Client: The target is an RNA polymerase sigma factor from Eubacteriales, possibly a single domain: MLVLYMSFIDDEIHRRLFEEIYITYRKQMFLVARAVLSNDSDAEDAVHDVFLKIAKSQMQKIGSIQEAADVRSYLLKATKHQAIDHLRKQQRQRTVMNAEREDALKSIVELSDDQIVDMISNGMAYDRILQVIASLDDIYRDALYAHFVLELSIPETASLLNCKTATAKQRLVRGKKLLQKQLLEEEKI

The starting minibinder is: MTLREQLAEIARQYGPRLRSPEEAERALAELPPEAQAFVRRVRDRNGWTLLEAFNAIFAFFFGRAPR

A model of the two together, with the target as the first chain:
Amino acid sequence: MLVLYMSFIDDEIHRRLFEEIYITYRKQMFLVARAVLSNDSDAEDAVHDVFLKIAKSQMQKIGSIQEAADVRSYLLKATKHQAIDHLRKQQRQRTVMNAEREDALKSIVELSDDQIVDMISNGMAYDRILQVIASLDDIYRDALYAHFVLELSIPETASLLNCKTATAKQRLVRGKKLLQKQLLEEEKI
Amino acid sequence: MTLREQLAEIARQYGPRLRSPEEAERALAELPPEAQAFVRRVRDRNGWTLLEAFNAIFAFFFGRAPR
């Protein structure tokens, strides 16, 4: 598979970079896809689709990324989105699915606090997530930045915001839903 | 002064961005002890340098209201 992917890459510097990325991140990308998809074969297919897309069209973008942590975050986000797309296609192909089942499946793919922190800490998503956070109403923007970007505890967030801990919790719950909604809308074309 | 007010003032004085570790050490020394402890907690919890911690904190104050 590595040789197949590299056949789409003409530039020698980009070929070396792709090989390094493949060796370094392939297993971690599989684990991310496997967390979404129910079997190894589907997870391997999602990882394959990500590498194929990168080899065909994204090496200039990846080559412009300065930090290894930013490259890692780009790859893991791309893998998660590809896996979610595979899951959605599988669900649409079923002829018997009710609204409650679709709501439960949407809940399965919702971002956790740890995933939000990981996206913010580890790269490509950093600028985009900060832009989305900055677009939210002040009370949610401030809470999300303090808690997820500065990594403050909820009591520390409340102290920085000059509000009660319960207020900070409520803002974080609503702010996370707004953040996730905006991120999913941006991932749609 | 509240913690937020102490940090906002140092951000106005030094912001929007510190340029060197030496500038970050000067900014830290000018903060009251409570704010110094806060900056160090942000630094340590994120695995940042002092410079990176200050610039992330300044983004809280400046990145929400670009000019």

Consultant: All structures and outcomes discussed here are computed predictions, not laboratory measurements.

Client: What does F38L do to the binder?

Consultant: It is predicted to strengthen binding. Phe38, in helix 3, lay against the target's Leu152 and Leu160, while leucine keeps only Leu152. The binder shifts and its Val42 reaches target Leu150, so the smaller side chain may let the helix settle against these nonpolar residues. This mutant becomes the working design.

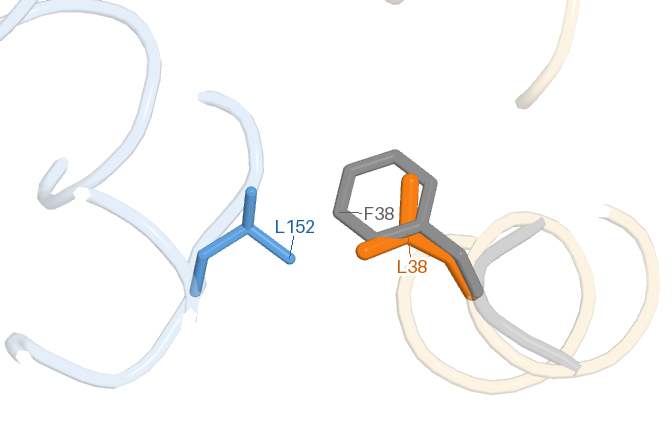
F38L beside target Leu152, with the old side chain gray, the new one orange and the target blue. Only one of the repeated predictions is pictured each time, with dashes for its possible hydrogen bonds; the description keeps to bonds found in a majority of the models.

Client: How about R45V+I57Y?

Consultant: Predicted binding is much weaker, with no reliable placement of the binder. Its Arg45, in helix 3, formed a salt bridge with target Glu156 and a hydrogen bond to the Glu151 backbone, which valine's side chain cannot do. Tyrosine might also crowd helix 4, where Ile57 met target Leu150. Both swaps are dropped.

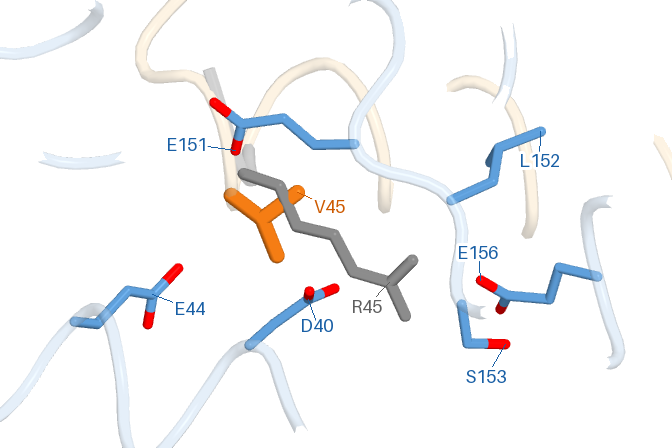
R45V overlaid on the earlier pose, near target Glu151, Leu152, Ser153 and Glu156.

Client: And R4H+L38F+F62H?

Consultant: The modelled interface deteriorates. In helix 1, His4 keeps arginine's hydrogen bond to the target's Leu160 backbone but loses the Asp142 salt bridge and Asn162 contact. Position 62 stays out of steady contact. Phe38 regains target Leu160, yet the binder moves, separating Val42 and Ile57 from target Leu150, and Asn46 from target Glu151. The working design stands.

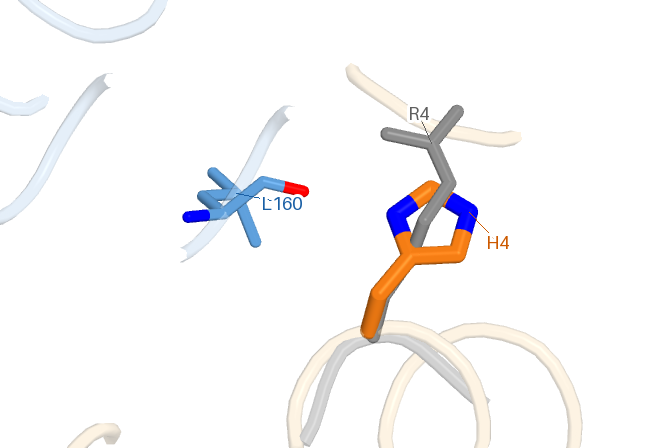
R4H beside target Leu160, with the old binder overlaid on the new pose.

Client: What happens with F60L+R64F?

Consultant: This mutant is expected to be a stronger binder. Arg64, in the loop after helix 4, only grazed target Ala134, whereas phenylalanine rests against Ala134, Arg141 and Tyr145. An uncharged ring plausibly suits that positive and aromatic neighborhood. The binder's Leu60 gives up target Leu161 but retains Asp142, Tyr145 and Leu160, and its Ala59 now meets Tyr145. Both swaps join the working design, with neither credited alone.

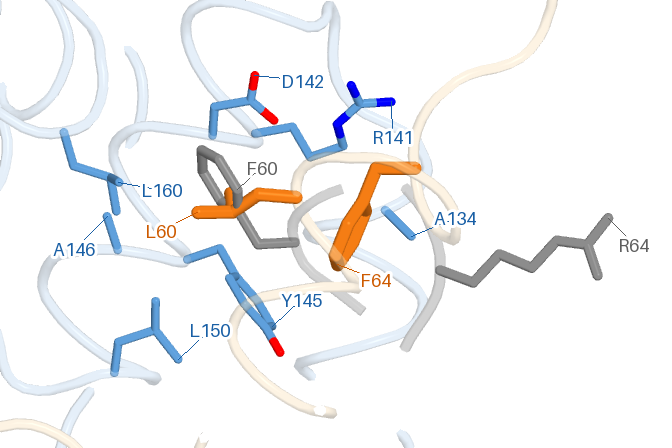
F60L+R64F among target Ala134, Arg141, Asp142, Tyr145 and Leu160.

Client: What about R4H+W48Y+L60F?

Consultant: Together they are predicted to weaken binding greatly. His4 adds target Leu160 to its Asn162 contact, and Phe60 recovers target Leu161. However, the binder shifts, its Ala59 leaves target Tyr145, and Tyr48, in the loop after helix 3, loses tryptophan's hold on target Leu150. Those losses may outweigh the gains. Nothing is kept.

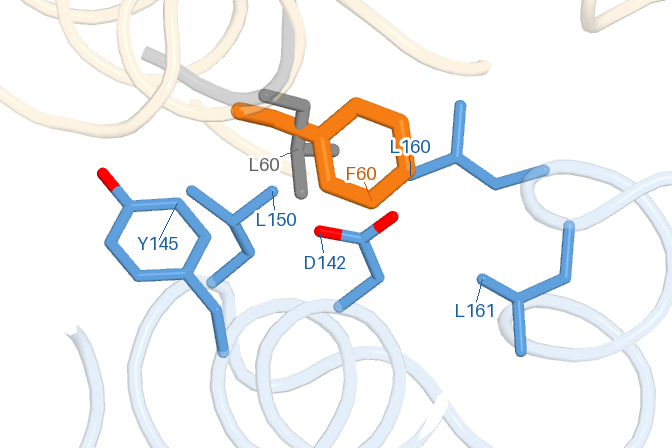
L60F with target Asp142, Tyr145, Leu150, Leu160 and Leu161.

Client: How does I10L+W48S fare?

Consultant: Predicted binding is weaker. Position 10, in the binder's helix 1, has no lasting target contact either way. Small, polar serine cannot cover target Leu150 as Trp48 did, which is the likelier cause. The working design is unchanged.

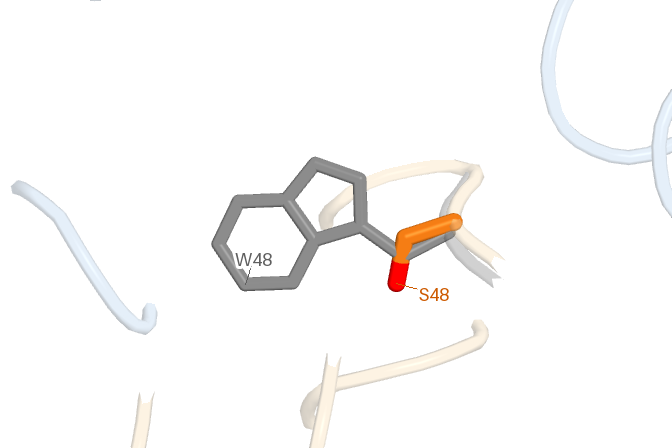
W48S, with the old binder overlaid on the new pose and no target residue near enough to draw.

Client: And A59M+L60A+A65L?

Consultant: The modelled interface deteriorates sharply, leaving no trustworthy pose. Alanine probably leaves a gap where the binder's Leu60 met target Asp142, Tyr145 and Leu160, and methionine may be too long where Ala59 touched Tyr145. The binder's Ala65 had no regular contact to lose. All are discarded.

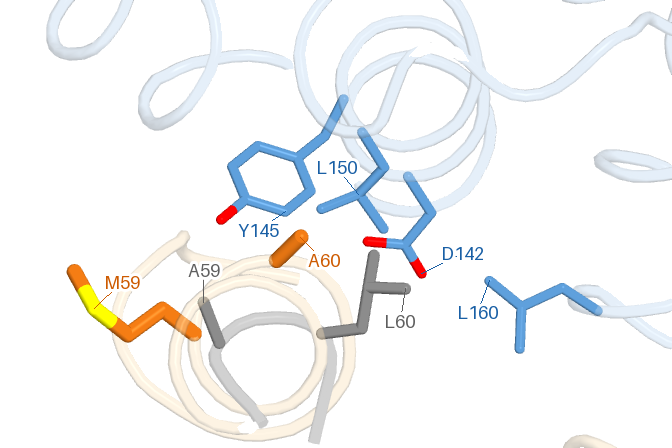
L60A+A59M overlaid on the earlier pose, near target Asp142, Tyr145, Leu150 and Leu160.

Client: What comes of L38W+V42Y+F64Y?

Consultant: Expect a far weaker binder, one whose position is uncertain. The binder's Leu38 and Val42 both sat against target Leu152, with Val42 also on Leu150, and large rings may not fit there. Tyr64 adds a hydroxyl where phenylalanine met target Ala134, Arg141 and Tyr145. The causes cannot be separated, and the working design stays.

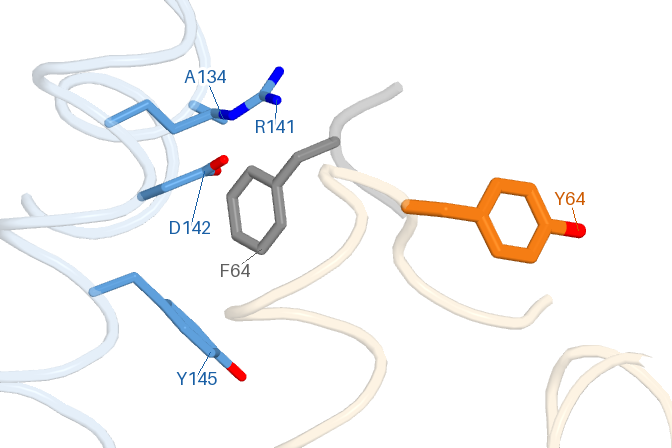
F64Y overlaid on the earlier pose, near target Ala134, Arg141, Asp142 and Tyr145.

Client: How about R41S+A56L+F64L?

Consultant: These swaps are predicted to weaken binding severely, and no dependable pose emerges. Serine cannot reproduce the salt bridge from Arg41, in helix 3, to target Glu156, and Leu64 lacks the ring that lay on target Arg141 and Tyr145. The binder's Ala56 hydrogen-bonded to Tyr145 through its backbone, a close approach that leucine might obstruct. None carries forward.

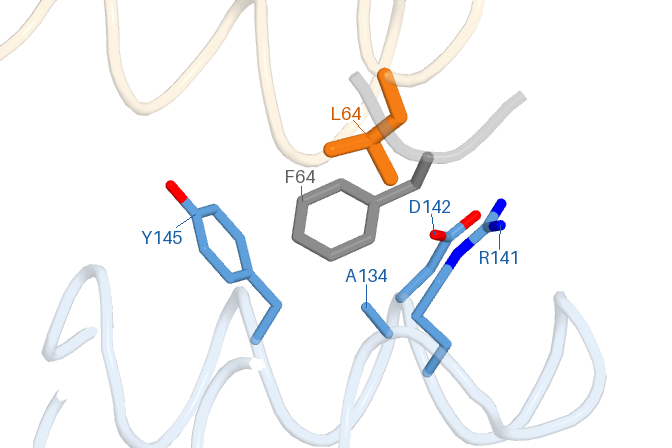
F64L overlaid on the earlier pose, near target Ala134, Arg141, Asp142 and Tyr145.

Client: What does W48S do alone?

Consultant: Predicted binding is much weaker. The binder loses Trp48's packing on target Leu150, and also Ala59's on target Tyr145, suggesting that tryptophan steadies the interface beyond its own contact. The contacts don't explain why the drop was milder alongside I10L. Trp48 stays.

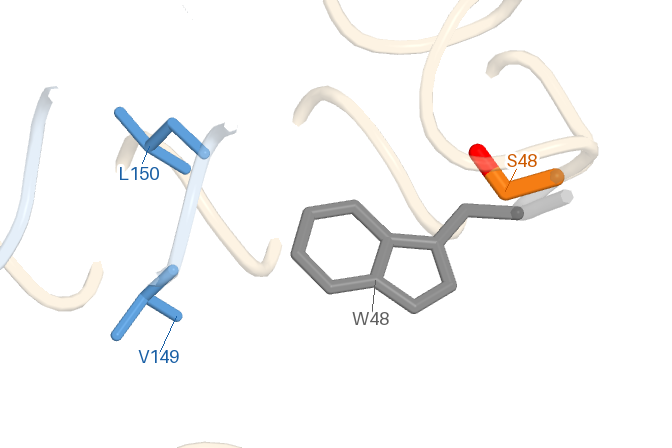
W48S near target Val149 and Leu150.

Client: And L38N+P66D?

Consultant: The modelled interface deteriorates badly, with no convincing bound arrangement. Polar asparagine seems a poor partner for target Leu152, which the binder's Leu38 covered. Pro66, in the binder's tail, made no steady contact, though replacing it could contribute. Neither swap is retained.

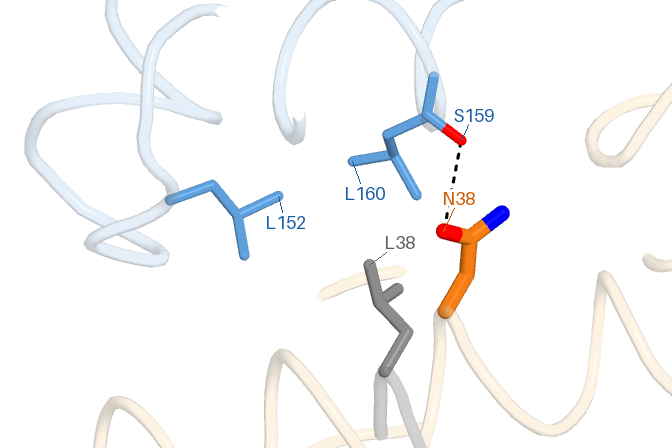
L38N near target Leu152, Ser159 and Leu160.

Client: What about L3G+N46L+L60V?

Consultant: This mutant is expected to be a much weaker binder and cannot be placed reliably. Glycine removes the helix 1 side chain touching target Ser159. Leucine lacks the amide with which the binder's Asn46 could hydrogen-bond to the target's Leu150 backbone, and Val60 may fall short of target Asp142, Tyr145 and Leu160. The working design remains.

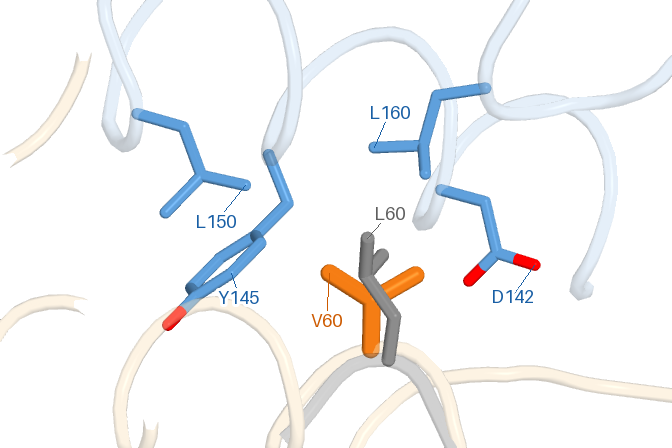
L60V overlaid on the earlier pose, near target Asp142, Tyr145, Leu150 and Leu160.

Client: How does F64W+A65I turn out?

Consultant: Predicted binding is about the same. The binder's Trp64 loses phenylalanine's contacts, while Ile65, where alanine had none, reaches target Leu130, Ala134 and Tyr145. One nonpolar side chain appears to stand in for its neighbor. The pair is not adopted.

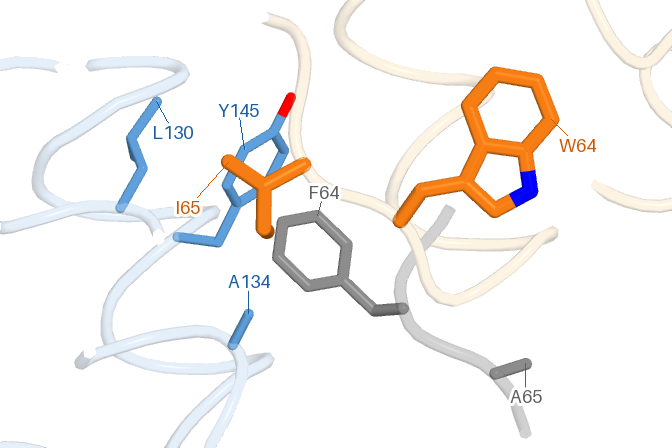
F64W+A65I near target Leu130, Ala134 and Tyr145, with the old binder overlaid on the new pose.

Client: And A8G+Q13R+R41I?

Consultant: The modelled interface improves. The binder's Ile41 gives up the salt bridge to target Glu156 and only brushes that residue and Leu152. Positions 8 and 13, in helix 1, remain without steady contacts, while the binder's Thr2 gains target Asn162. The contacts hardly explain the improvement, but the bridge appears dispensable. This becomes the working design.

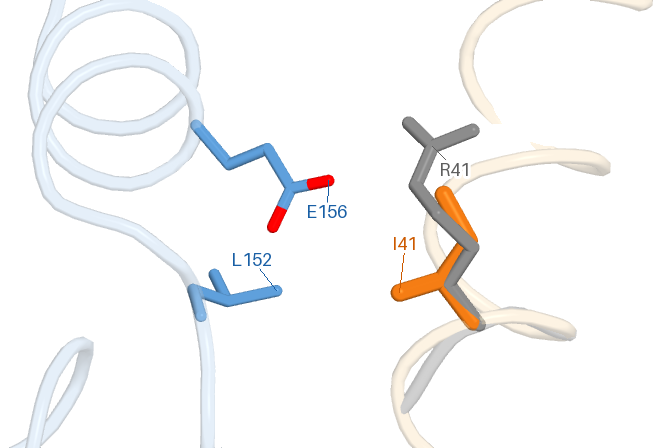
R41I near target Leu152 and Glu156, with the old binder overlaid on the new pose.

Client: What happens with Y14R+I41L+A65P?

Consultant: The combination is predicted to strengthen binding. The pose shifts, and the binder's Leu41 lies against target Glu156, which isoleucine merely skimmed. Leucine also generally suits helices better. Positions 14 and 65 have no steady target contact before or after, but could act through the binder's shape, so credit is uncertain. All these swaps are kept.

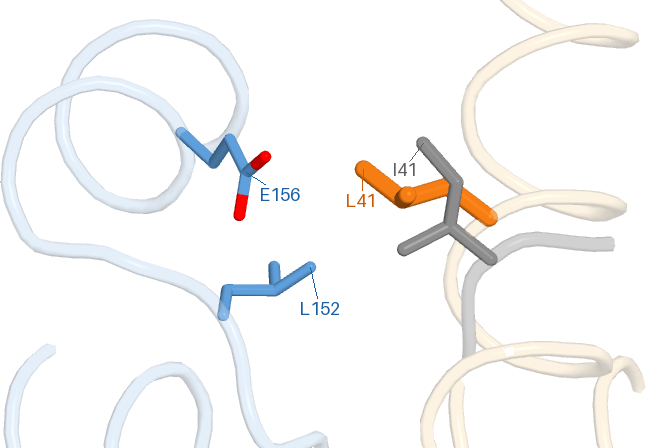
I41L beside target Leu152 and Glu156.

Client: Which design is best overall?

Consultant: That one, with a confidently modelled interface and much stronger predicted binding than the start: MTLREQLGEIARRRGPRLRSPEEAERALAELPPEAQALVRLVRDRNGWTLLEAFNAIFALFFGFPPR

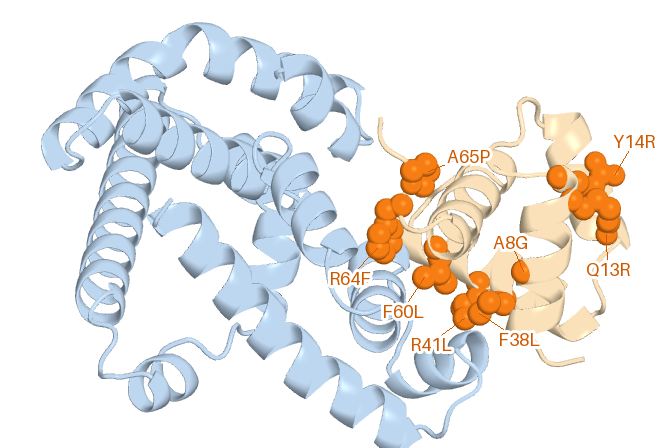
The final complex, with the target pale blue, the binder pale orange and side chains differing from the start as orange spheres.

Client: So what does this target want from a binder?

Consultant: The predictions favor nonpolar cover for the target's Leu150, Leu152 and Leu160, supplied by the binder's Leu38, Val42, Trp48, Ile57 and Leu60. Trp48 and Leu38 have the clearest support, since single swaps tested them. Around target Tyr145, they favor small residues at binder positions 56 and 59, leucine at 60, and Phe64, which also reaches target Ile133, Ala134 and Arg141.

The best design keeps polar anchors too: binder Arg45 to target Glu156 and the Glu151 backbone, Asn46 to the Leu150 backbone, and Arg4 to Asp142. Binder position 41 accepts leucine in place of a charge.

The predictions disfavor serine at binder position 48. More tentatively, since these swaps came in groups, they argue against bulky rings at 38 and 42, a polar residue at 38, larger side chains at 56 and 59, anything smaller than leucine at 60, and removing the polar anchors.